How does a small protein hold on to a surface where charged side chains and exposed backbone lie among small nonpolar patches? Each polar group it covers gives up water and needs a new partner, while each nonpolar patch calls for a side chain of matching shape. That is the problem posed by this site on YcaC, a putative bacterial hydrolase, and the binder facing it is a helical miniprotein of 63 residues.

The target sequence is: MHAAAFTPENSAMLLIDHQTGTMAWTHSHDINLVKQNALKLARIAQALGLPTVLTSSMEEHVQGPLIPELEQLLPEAFAARIKRPGIVNAMHHKGFNDAVKATGRKKLFVAGITTEICVTFPVLQMLEEGYEVQVSADASSSYTKYGNKLALRRMENAGAIITTVDQIISELAIDWTSPNGQKLMAILGYQ

The starting binder is: MTLDEILDGHSKAGREKNKELVPDYEDLSDDQMIEYDRAMAPIMEAFFAMYVDMAKENGLLKN

This is the structural model for those sequences.
């Protein structure tokens, strides 16, 4: 029997550490495309009303604040964002773990910075805790291309689905003619 | 220099290095990824230094 698909009614969005300095440190991807894709994920969450958890690490240091467009698109999630200290695995931070549980959702879309650290370790923990996880590779970035490749392989081998923003849009649309499908079609054409 | 200008320069440098290694349609091999990573590290550090200077000038850093 196959697991049920991710839908607007059973999924949540987790965006981890899309911070100005942290993004500037990475070179595995074209960082402008990563930013655009992370903002597409935020627009998906806004349009569909997905429960959303935003989080940052050491936000008042060189890592910097979350990119400002996240506050514009998701003001309530931004106000409630989990500001972590330097804990490597975000699921070991009680505030973040509690926020994920509070979504009431077992199907999680995840993207963040860096792929190999702040995405990998919480994703491995989410899978161990019984969540189903899809990782948006094109809304994530890492310090190195090689480290990014191995991180994605590690998460996939552990049971995560490695995906893209446009594939997430298509999965959540279900039917392009529906009200949700129309909203998502507009996001699909963005940039 | 603004954040957007720093990110644009960063993105352009990454695209140019990638294009030096392979045609646009091809994926980098593991060895080419490692070569890219080695070449891009000092370039990224230069762009990150620009970010730190911008952040200090705009009062974004603690201390």
């Amino acid at each position: 029997m196959h697991a049920a698909a991710f839908t607007p009614e059973n999924s949540a969005m987790l965006l981890i550490d899309h911070q100005t300095g942290t993004m500037a440190w990475t070179h595995s991807h074209d960082i402008n495309l990563v930013k655009q894709n992370a903002l597409k994920l935020a627009r998906i969450a806004q349009a569909l009303g997905l429960p959303t958890v935003l989080t940052s690490s050491m936000e008042e240091h060189v890592q910097g604040p979350l990119i400002p467009e996240l506050e514009q698109l998701l003001p309530e999630a931004f106000a409630a964002r989990i500001k972590r200290p330097g804990i490597v695995n975000a699921m070991h931070h009680k505030g973040f773990n509690d926020a994920v549980k509070a979504t009431g959702r077992k199907k999680l879309f995840v993207a963040g910075i860096t792929t190999e650290i702040c995405v990998t370790f919480p994703v491995l923990q989410m899978l161990e805790e019984g969540y189903e996880v899809q990782v948006s590779a094109d809304a994530s970035s890492s310090y190195t291309k090689y480290g990014n490749k191995l991180a994605l392989r590690r998460m996939e081998n552990a049971g995560a689905i490695i995906t893209t923003v446009d594939q997430i849009i298509s999965e959540l649309a279900i039917d392009w003619t529906s009200p949700n499908g129309q909203k998502l079609m507009a996001i699909l054409g963005y940039q | 220099m603004t954040l957007d200008e720093i990110l644009d320069g960063h993105s352009k440098a990454g695209r140019e290095k990638n294009k030096e290694l392979v045609p646009d349609y091809e994926d980098l091999s593991d060895d080419q990824m490692i070569e890219y990573d080695r070449a891009m590290a000092p370039i990224m550090e230069a762009f990150f230094a620009m970010y730190v200077d911008m952040a200090k000038e705009n009062g974004l850093l603690k201390n």

All structures and binding outcomes described here are computed predictions, with no experimental measurements behind them.

In the starting model, the binder's first helix lies along the target from Thr20 to Lys35. Its second helix runs past the target's His27 and the segment from Thr144 to Lys149, and its tail reaches the target loop around Val62. Each trial makes one mutation in the parent, meaning the best design so far, and only a predicted improvement is carried forward.

Trial 1 puts alanine in place of the binder's Asp30, and predicted affinity declines steeply from the parent's. This aspartate, on the second helix, rests against the target's Tyr146 and forms a salt bridge with its Lys149. Alanine has no charge and less surface to offer, which may explain why the variant cannot be placed confidently on the target.

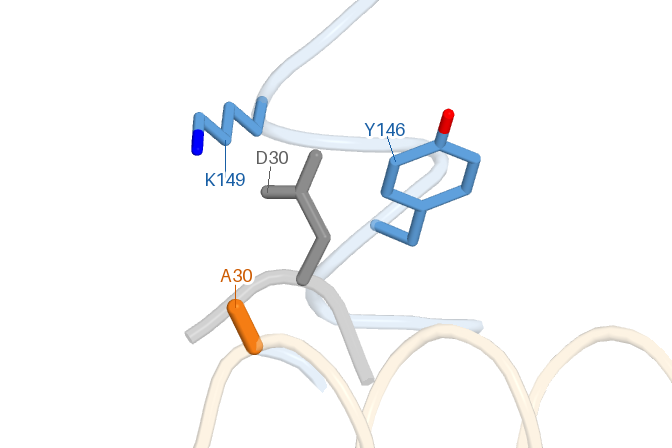
Alanine in place of binder Asp30, with the old side chain in gray, the new one in orange, and target residues Tyr146 and Lys149 in blue. Only one of the repeated predictions is pictured each time, with dashes for its possible hydrogen bonds; a bond that most other predictions lack is treated as absent in the text.

Trial 2 puts threonine in place of the same Asp30. Of the two designs, the parent is by far the better predicted binder, and the variant has no reliable binding geometry. Threonine can form hydrogen bonds but cannot balance the charge of the target's Lys149, so polarity alone appears insufficient here.

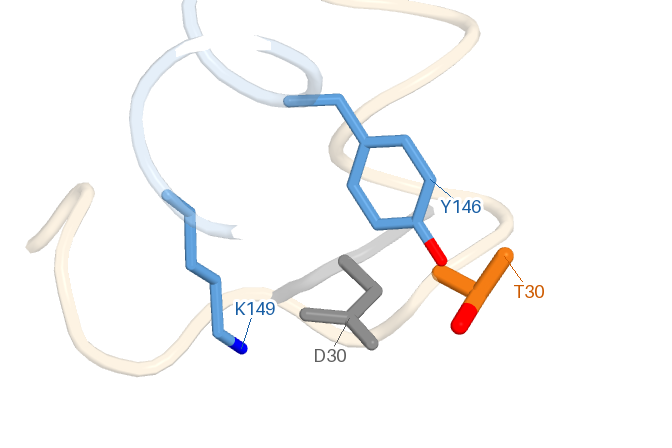
Threonine in place of binder Asp30, overlaid on the parent's pose beside target Tyr146 and Lys149.

In trial 3, asparagine in place of Leu28 reduces modelled target engagement relative to the parent. The leucine sits in the loop between the binder's helices and leans on the target's Lys145. A lysine is mostly hydrocarbon below its charged tip, so it plausibly suits leucine better than a polar amide, though the variant's own contacts are uncertain.

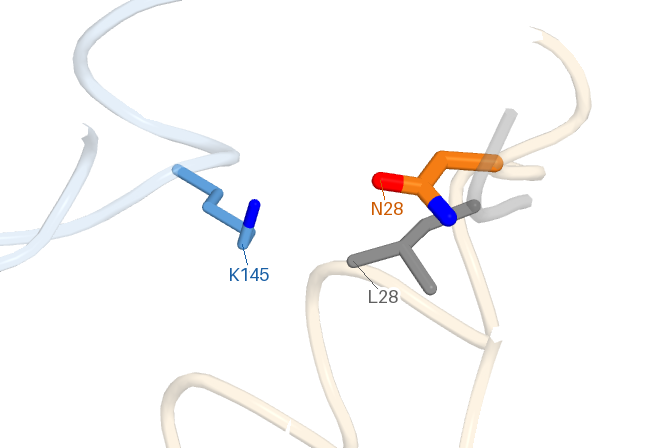
Asparagine in place of binder Leu28, next to target Lys145.

With glutamine in place of Asp37, the variant of trial 4 is expected to associate far less readily than the parent. From the second helix, the aspartate fits against the target's Thr144 and Lys145 and hydrogen bonds to the backbone of Lys145 and Tyr146. These residues begin a target helix, where free backbone NH groups typically welcome a negative charge. Glutamine is neutral and longer, and no convincing complex emerges.

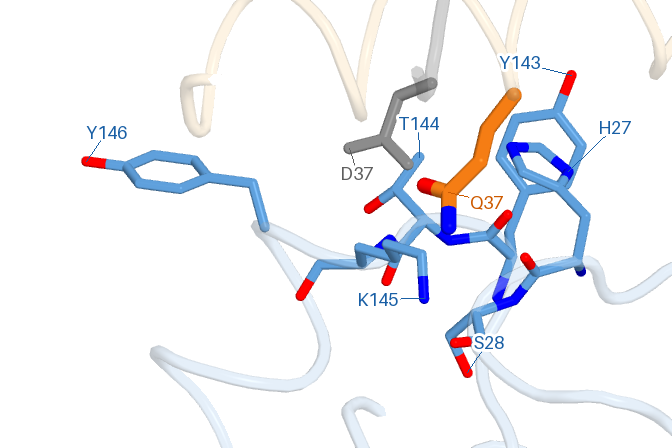
Glutamine in place of binder Asp37, overlaid on the parent's pose near target His27, Thr144, Lys145 and Tyr146.

Trial 5 puts methionine in place of Ile34, and in the prediction the variant seems to bind about as strongly as the parent. Both side chains reach from the second helix to the target's Tyr146, suggesting that this ring accepts more than one nonpolar shape. The parent keeps its isoleucine.

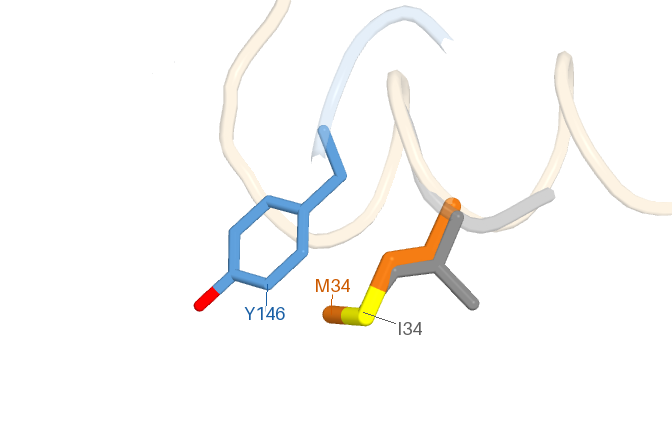
Methionine in place of binder Ile34, beside target Tyr146.

Following the mutation of trial 6, lysine in place of His10, the binder is predicted to bind more weakly. The histidine, on the first helix, hydrogen bonds to the backbone of the target's Thr26 and touches its Ile31. Lysine can also donate hydrogen bonds, but a flexible charged chain may be a poor substitute for a compact ring, and the variant's placement is unresolved.

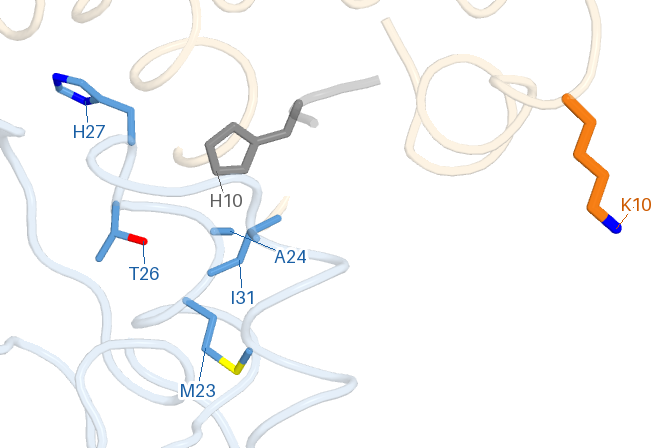
Lysine in place of binder His10, overlaid on the parent's pose near target Ala24, Thr26, His27 and Ile31.

Trial 7, asparagine in place of Asp37, brings a large decline in computed affinity. Asparagine nearly matches aspartate in size, yet it gives no dependable fit against the target's Lys145 and Tyr146 backbone. Extra length therefore cannot be the whole story behind the glutamine result. Both amides lack the carboxylate, which is probably what this position needs.

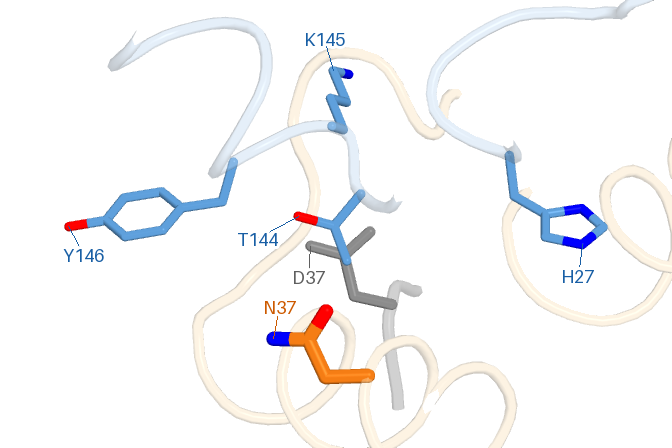
Asparagine in place of binder Asp37, with target His27, Thr144, Lys145 and Tyr146.

Trial 8 puts threonine in place of Ser11, and neither parent nor variant stands out as the better predicted binder. The serine, on the first helix, hydrogen bonds to the target's Asp30. Threonine keeps that bond, packs against the same residue and also bonds to the target's Asn32. The added contacts bring no evident benefit, perhaps because surface hydrogen bonds merely replace those to water, and serine stays.

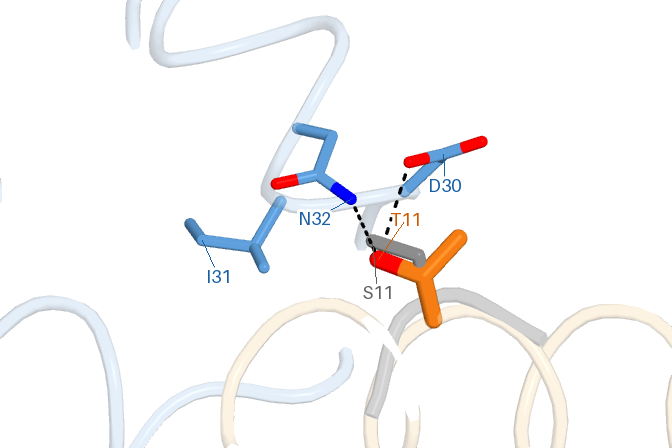
Threonine in place of binder Ser11, with target Asp30, Ile31 and Asn32.

In trial 9, the effect of asparagine in place of Leu3 is reduced target engagement in the model. Near the start of the first helix, the leucine covers the target's Thr20. An amide of similar size is costlier to remove from water, a likely reason why this variant settles into no clear position.

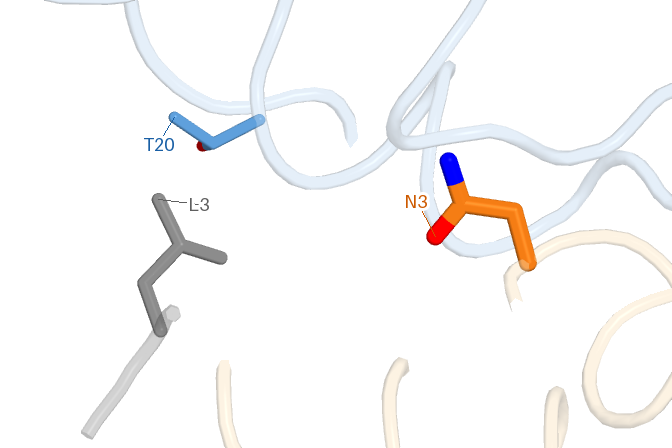
Asparagine in place of binder Leu3, overlaid on the parent's pose beside target Thr20.

Trial 10 puts isoleucine in place of Met33, giving a variant predicted to associate much less readily than the parent. The methionine extends from the second helix to lie among the target's Lys145, Tyr146 and Lys149. Isoleucine is also nonpolar, but it is shorter and branches near the backbone. No trustworthy complex results, which suggests that reach and flexibility matter here.

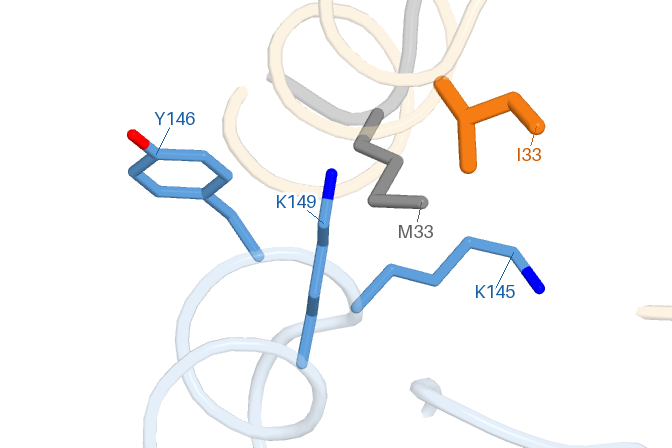
Isoleucine in place of binder Met33, overlaid on the parent's pose with target Lys145, Tyr146 and Lys149.

Trial 11 puts isoleucine in place of Leu61, and by the computed comparison the variant appears to bind more strongly than the parent. In the binder's tail, leucine touches the target's Val62, whereas isoleucine meets its His61 as well. Moving the branch may improve the fit to this loop. Elsewhere, the binder's His10 gains a hydrogen bond to the backbone of the target's Ala24, so the benefit need not be wholly local. The Ile61 variant becomes the parent.

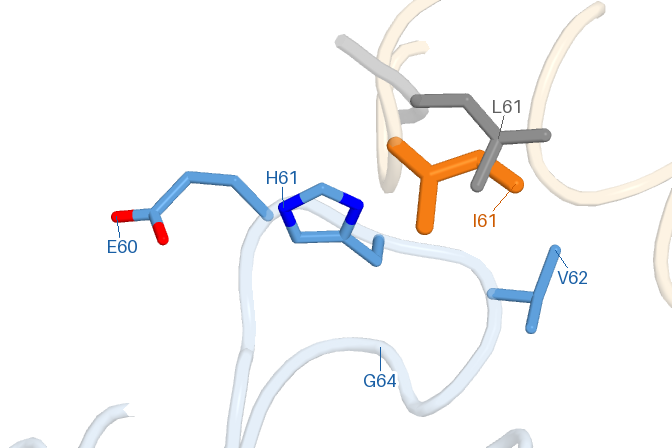
Isoleucine in place of binder Leu61, with target Glu60, His61, Val62 and Gly64.

Trial 12 puts lysine in place of His10 in this new parent, after which predicted binding is far weaker. Here the histidine bonds to the target's Ala24 backbone and lies against its His27, while lysine again leaves the complex ill defined. The same direction of change in both backgrounds supports the inference that the ring suits this spot.

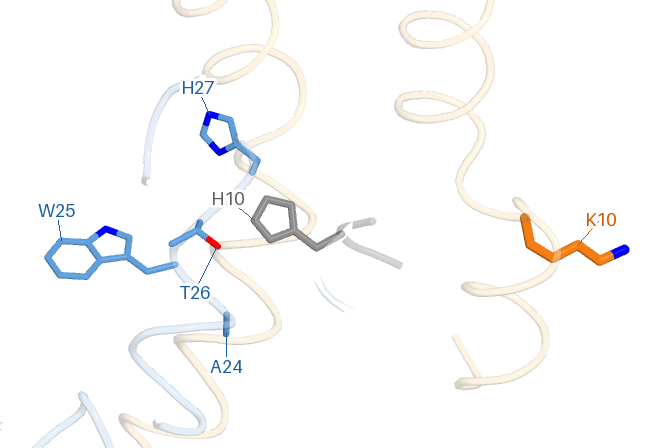
Lysine in place of binder His10, overlaid on the parent's pose with target Ala24, Trp25, Thr26 and His27.

For trial 13, phenylalanine in place of Tyr51, predicted affinity falls far below the parent's. This tyrosine on the second helix covers the target's Thr20, Gly21 and Ala24, and hydrogen bonds to Thr20 and the backbone of Gly21 and Val62. Phenylalanine lacks only the hydroxyl, yet the variant cannot be positioned with confidence. The bonds made by that group, bridging separate stretches of the target, are the probable loss.

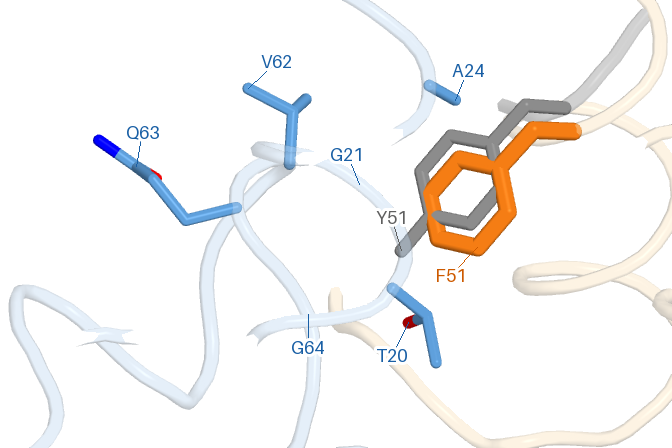
Phenylalanine in place of binder Tyr51, near target Thr20, Gly21, Ala24 and Val62.

Trial 14 puts serine in place of Met40, and of the pair, the parent is expected to be much the better binder. The methionine, midway along the second helix, presses against the target's His27. Serine is probably too short and polar to cover that ring, and the variant has no well-defined bound arrangement.

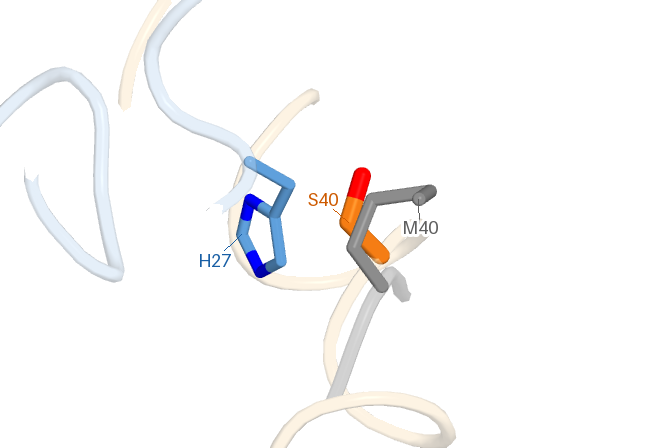
Serine in place of binder Met40, beside target His27.

In trial 15, tyrosine in place of Leu7 improves modelled target engagement. The leucine, on the first helix, sits against the target's Ala24 and Ile31. Tyrosine preserves that packing and adds a hydrogen bond to the backbone of the target's Thr20, so it apparently serves both the nonpolar patch and its polar rim. The gain comes even though the binder's His10 loses its bond to the Ala24 backbone. Tyr7 joins Ile61 in the parent.

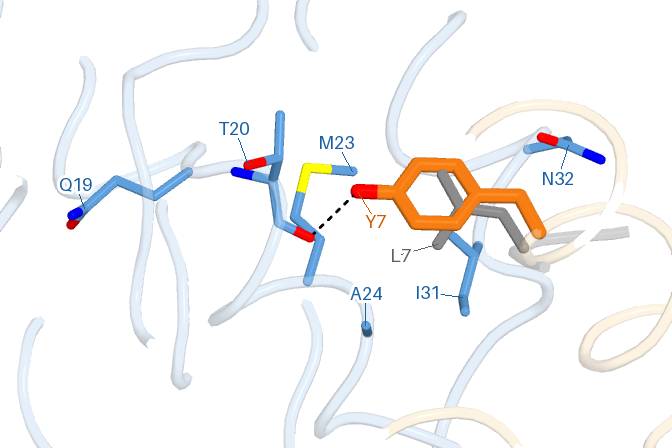
Tyrosine in place of binder Leu7, near target Thr20, Met23, Ala24 and Ile31.

Carrying isoleucine in place of the binder's Asp30, the variant of trial 16 is computed to associate far less readily than the parent. A larger nonpolar group could in principle lie on the target's Tyr146, but no credible pose is found. Alanine, threonine and isoleucine differ in size and polarity while all forfeiting the salt bridge to the target's Lys149, making charge the simplest shared explanation.

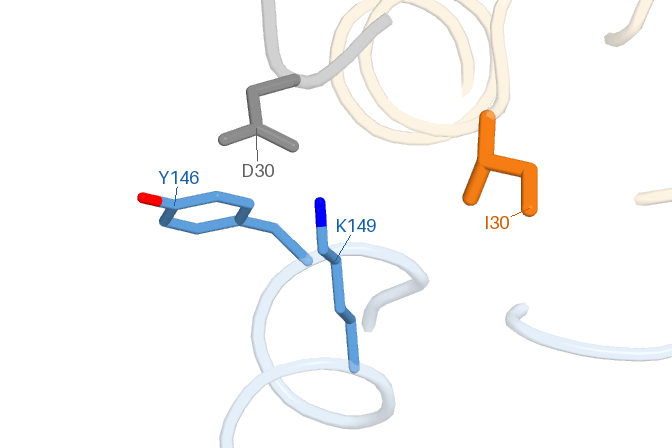
Isoleucine in place of binder Asp30, overlaid on the parent's pose with target Tyr146 and Lys149.

Trial 17 puts threonine in place of Met40, and the prediction indicates that the variant binds much less strongly than the parent. Threonine has a methyl group that serine lacks, but the complex is again uncertain. Both results fit a need for a long nonpolar side chain to reach the target's His27.

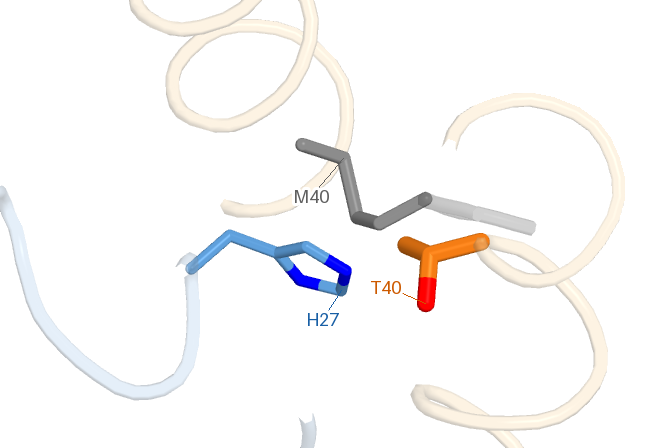
Threonine in place of binder Met40, beside target His27.

Following the mutation of trial 18, threonine in place of Met44, the binder is predicted to bind more strongly. In the parent, this methionine on the second helix contacts the target's Trp25 and Tyr143. Threonine retains those contacts and adds a hydrogen bond to the target's His27, while the binder's His10 regains its bond to the target's Ala24 backbone. Either bond may contribute, and Thr44 is kept. The same substitution thus has opposite predicted effects at positions 40 and 44, only a helical turn apart.

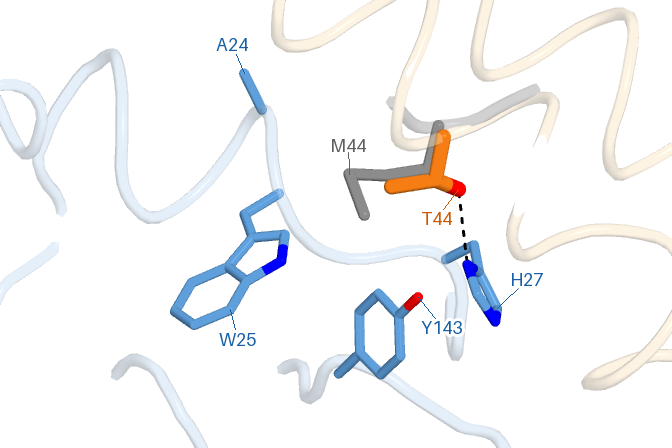
Threonine in place of binder Met44, with target Ala24, Trp25, His27 and Tyr143.

The best design of the series combines Tyr7, Thr44 and Ile61. Its interface is modelled with confidence, and it is predicted to bind far better than the starting binder.

Its sequence is: MTLDEIYDGHSKAGREKNKELVPDYEDLSDDQMIEYDRAMAPITEAFFAMYVDMAKENGLIKN

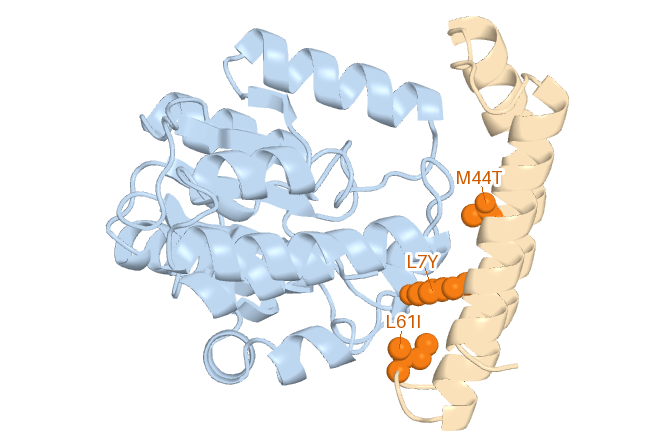
The whole final complex, with the target in pale blue, the binder in pale orange, and the changed side chains Tyr7, Thr44 and Ile61 as orange spheres.

Against this target, the predictions favor a second helix with aspartate at binder positions 30 and 37, the former paired with the target's Lys149 and the latter with the backbone of its Lys145 and Tyr146. Around these they favor nonpolar side chains with enough reach: leucine at 28 in the preceding loop, and methionine at 33 and 40. Binder position 34 accepts isoleucine or methionine, and position 11 serine or threonine.

Elsewhere, the predictions favor side chains that pack and hydrogen bond at once: tyrosine at binder positions 7 and 51 around the target's Thr20 and Ala24, histidine at 10 beside the target's backbone, and threonine at 44 next to its His27. Leucine at 3 and isoleucine at 61 supply nonpolar contact near the ends of the binder. The binder's Phe48, which lies on the target's Gly21, Ala24, Trp25 and Val62, and its Arg15, paired with the target's Asp30, also belong to the modelled interface, although no trial tests them.

The changes to avoid, by these predictions, are neutral replacements for either aspartate, short polar side chains at binder positions 3, 28 and 40, isoleucine's early branch at 33, lysine at 10, and loss of the hydroxyl at 51.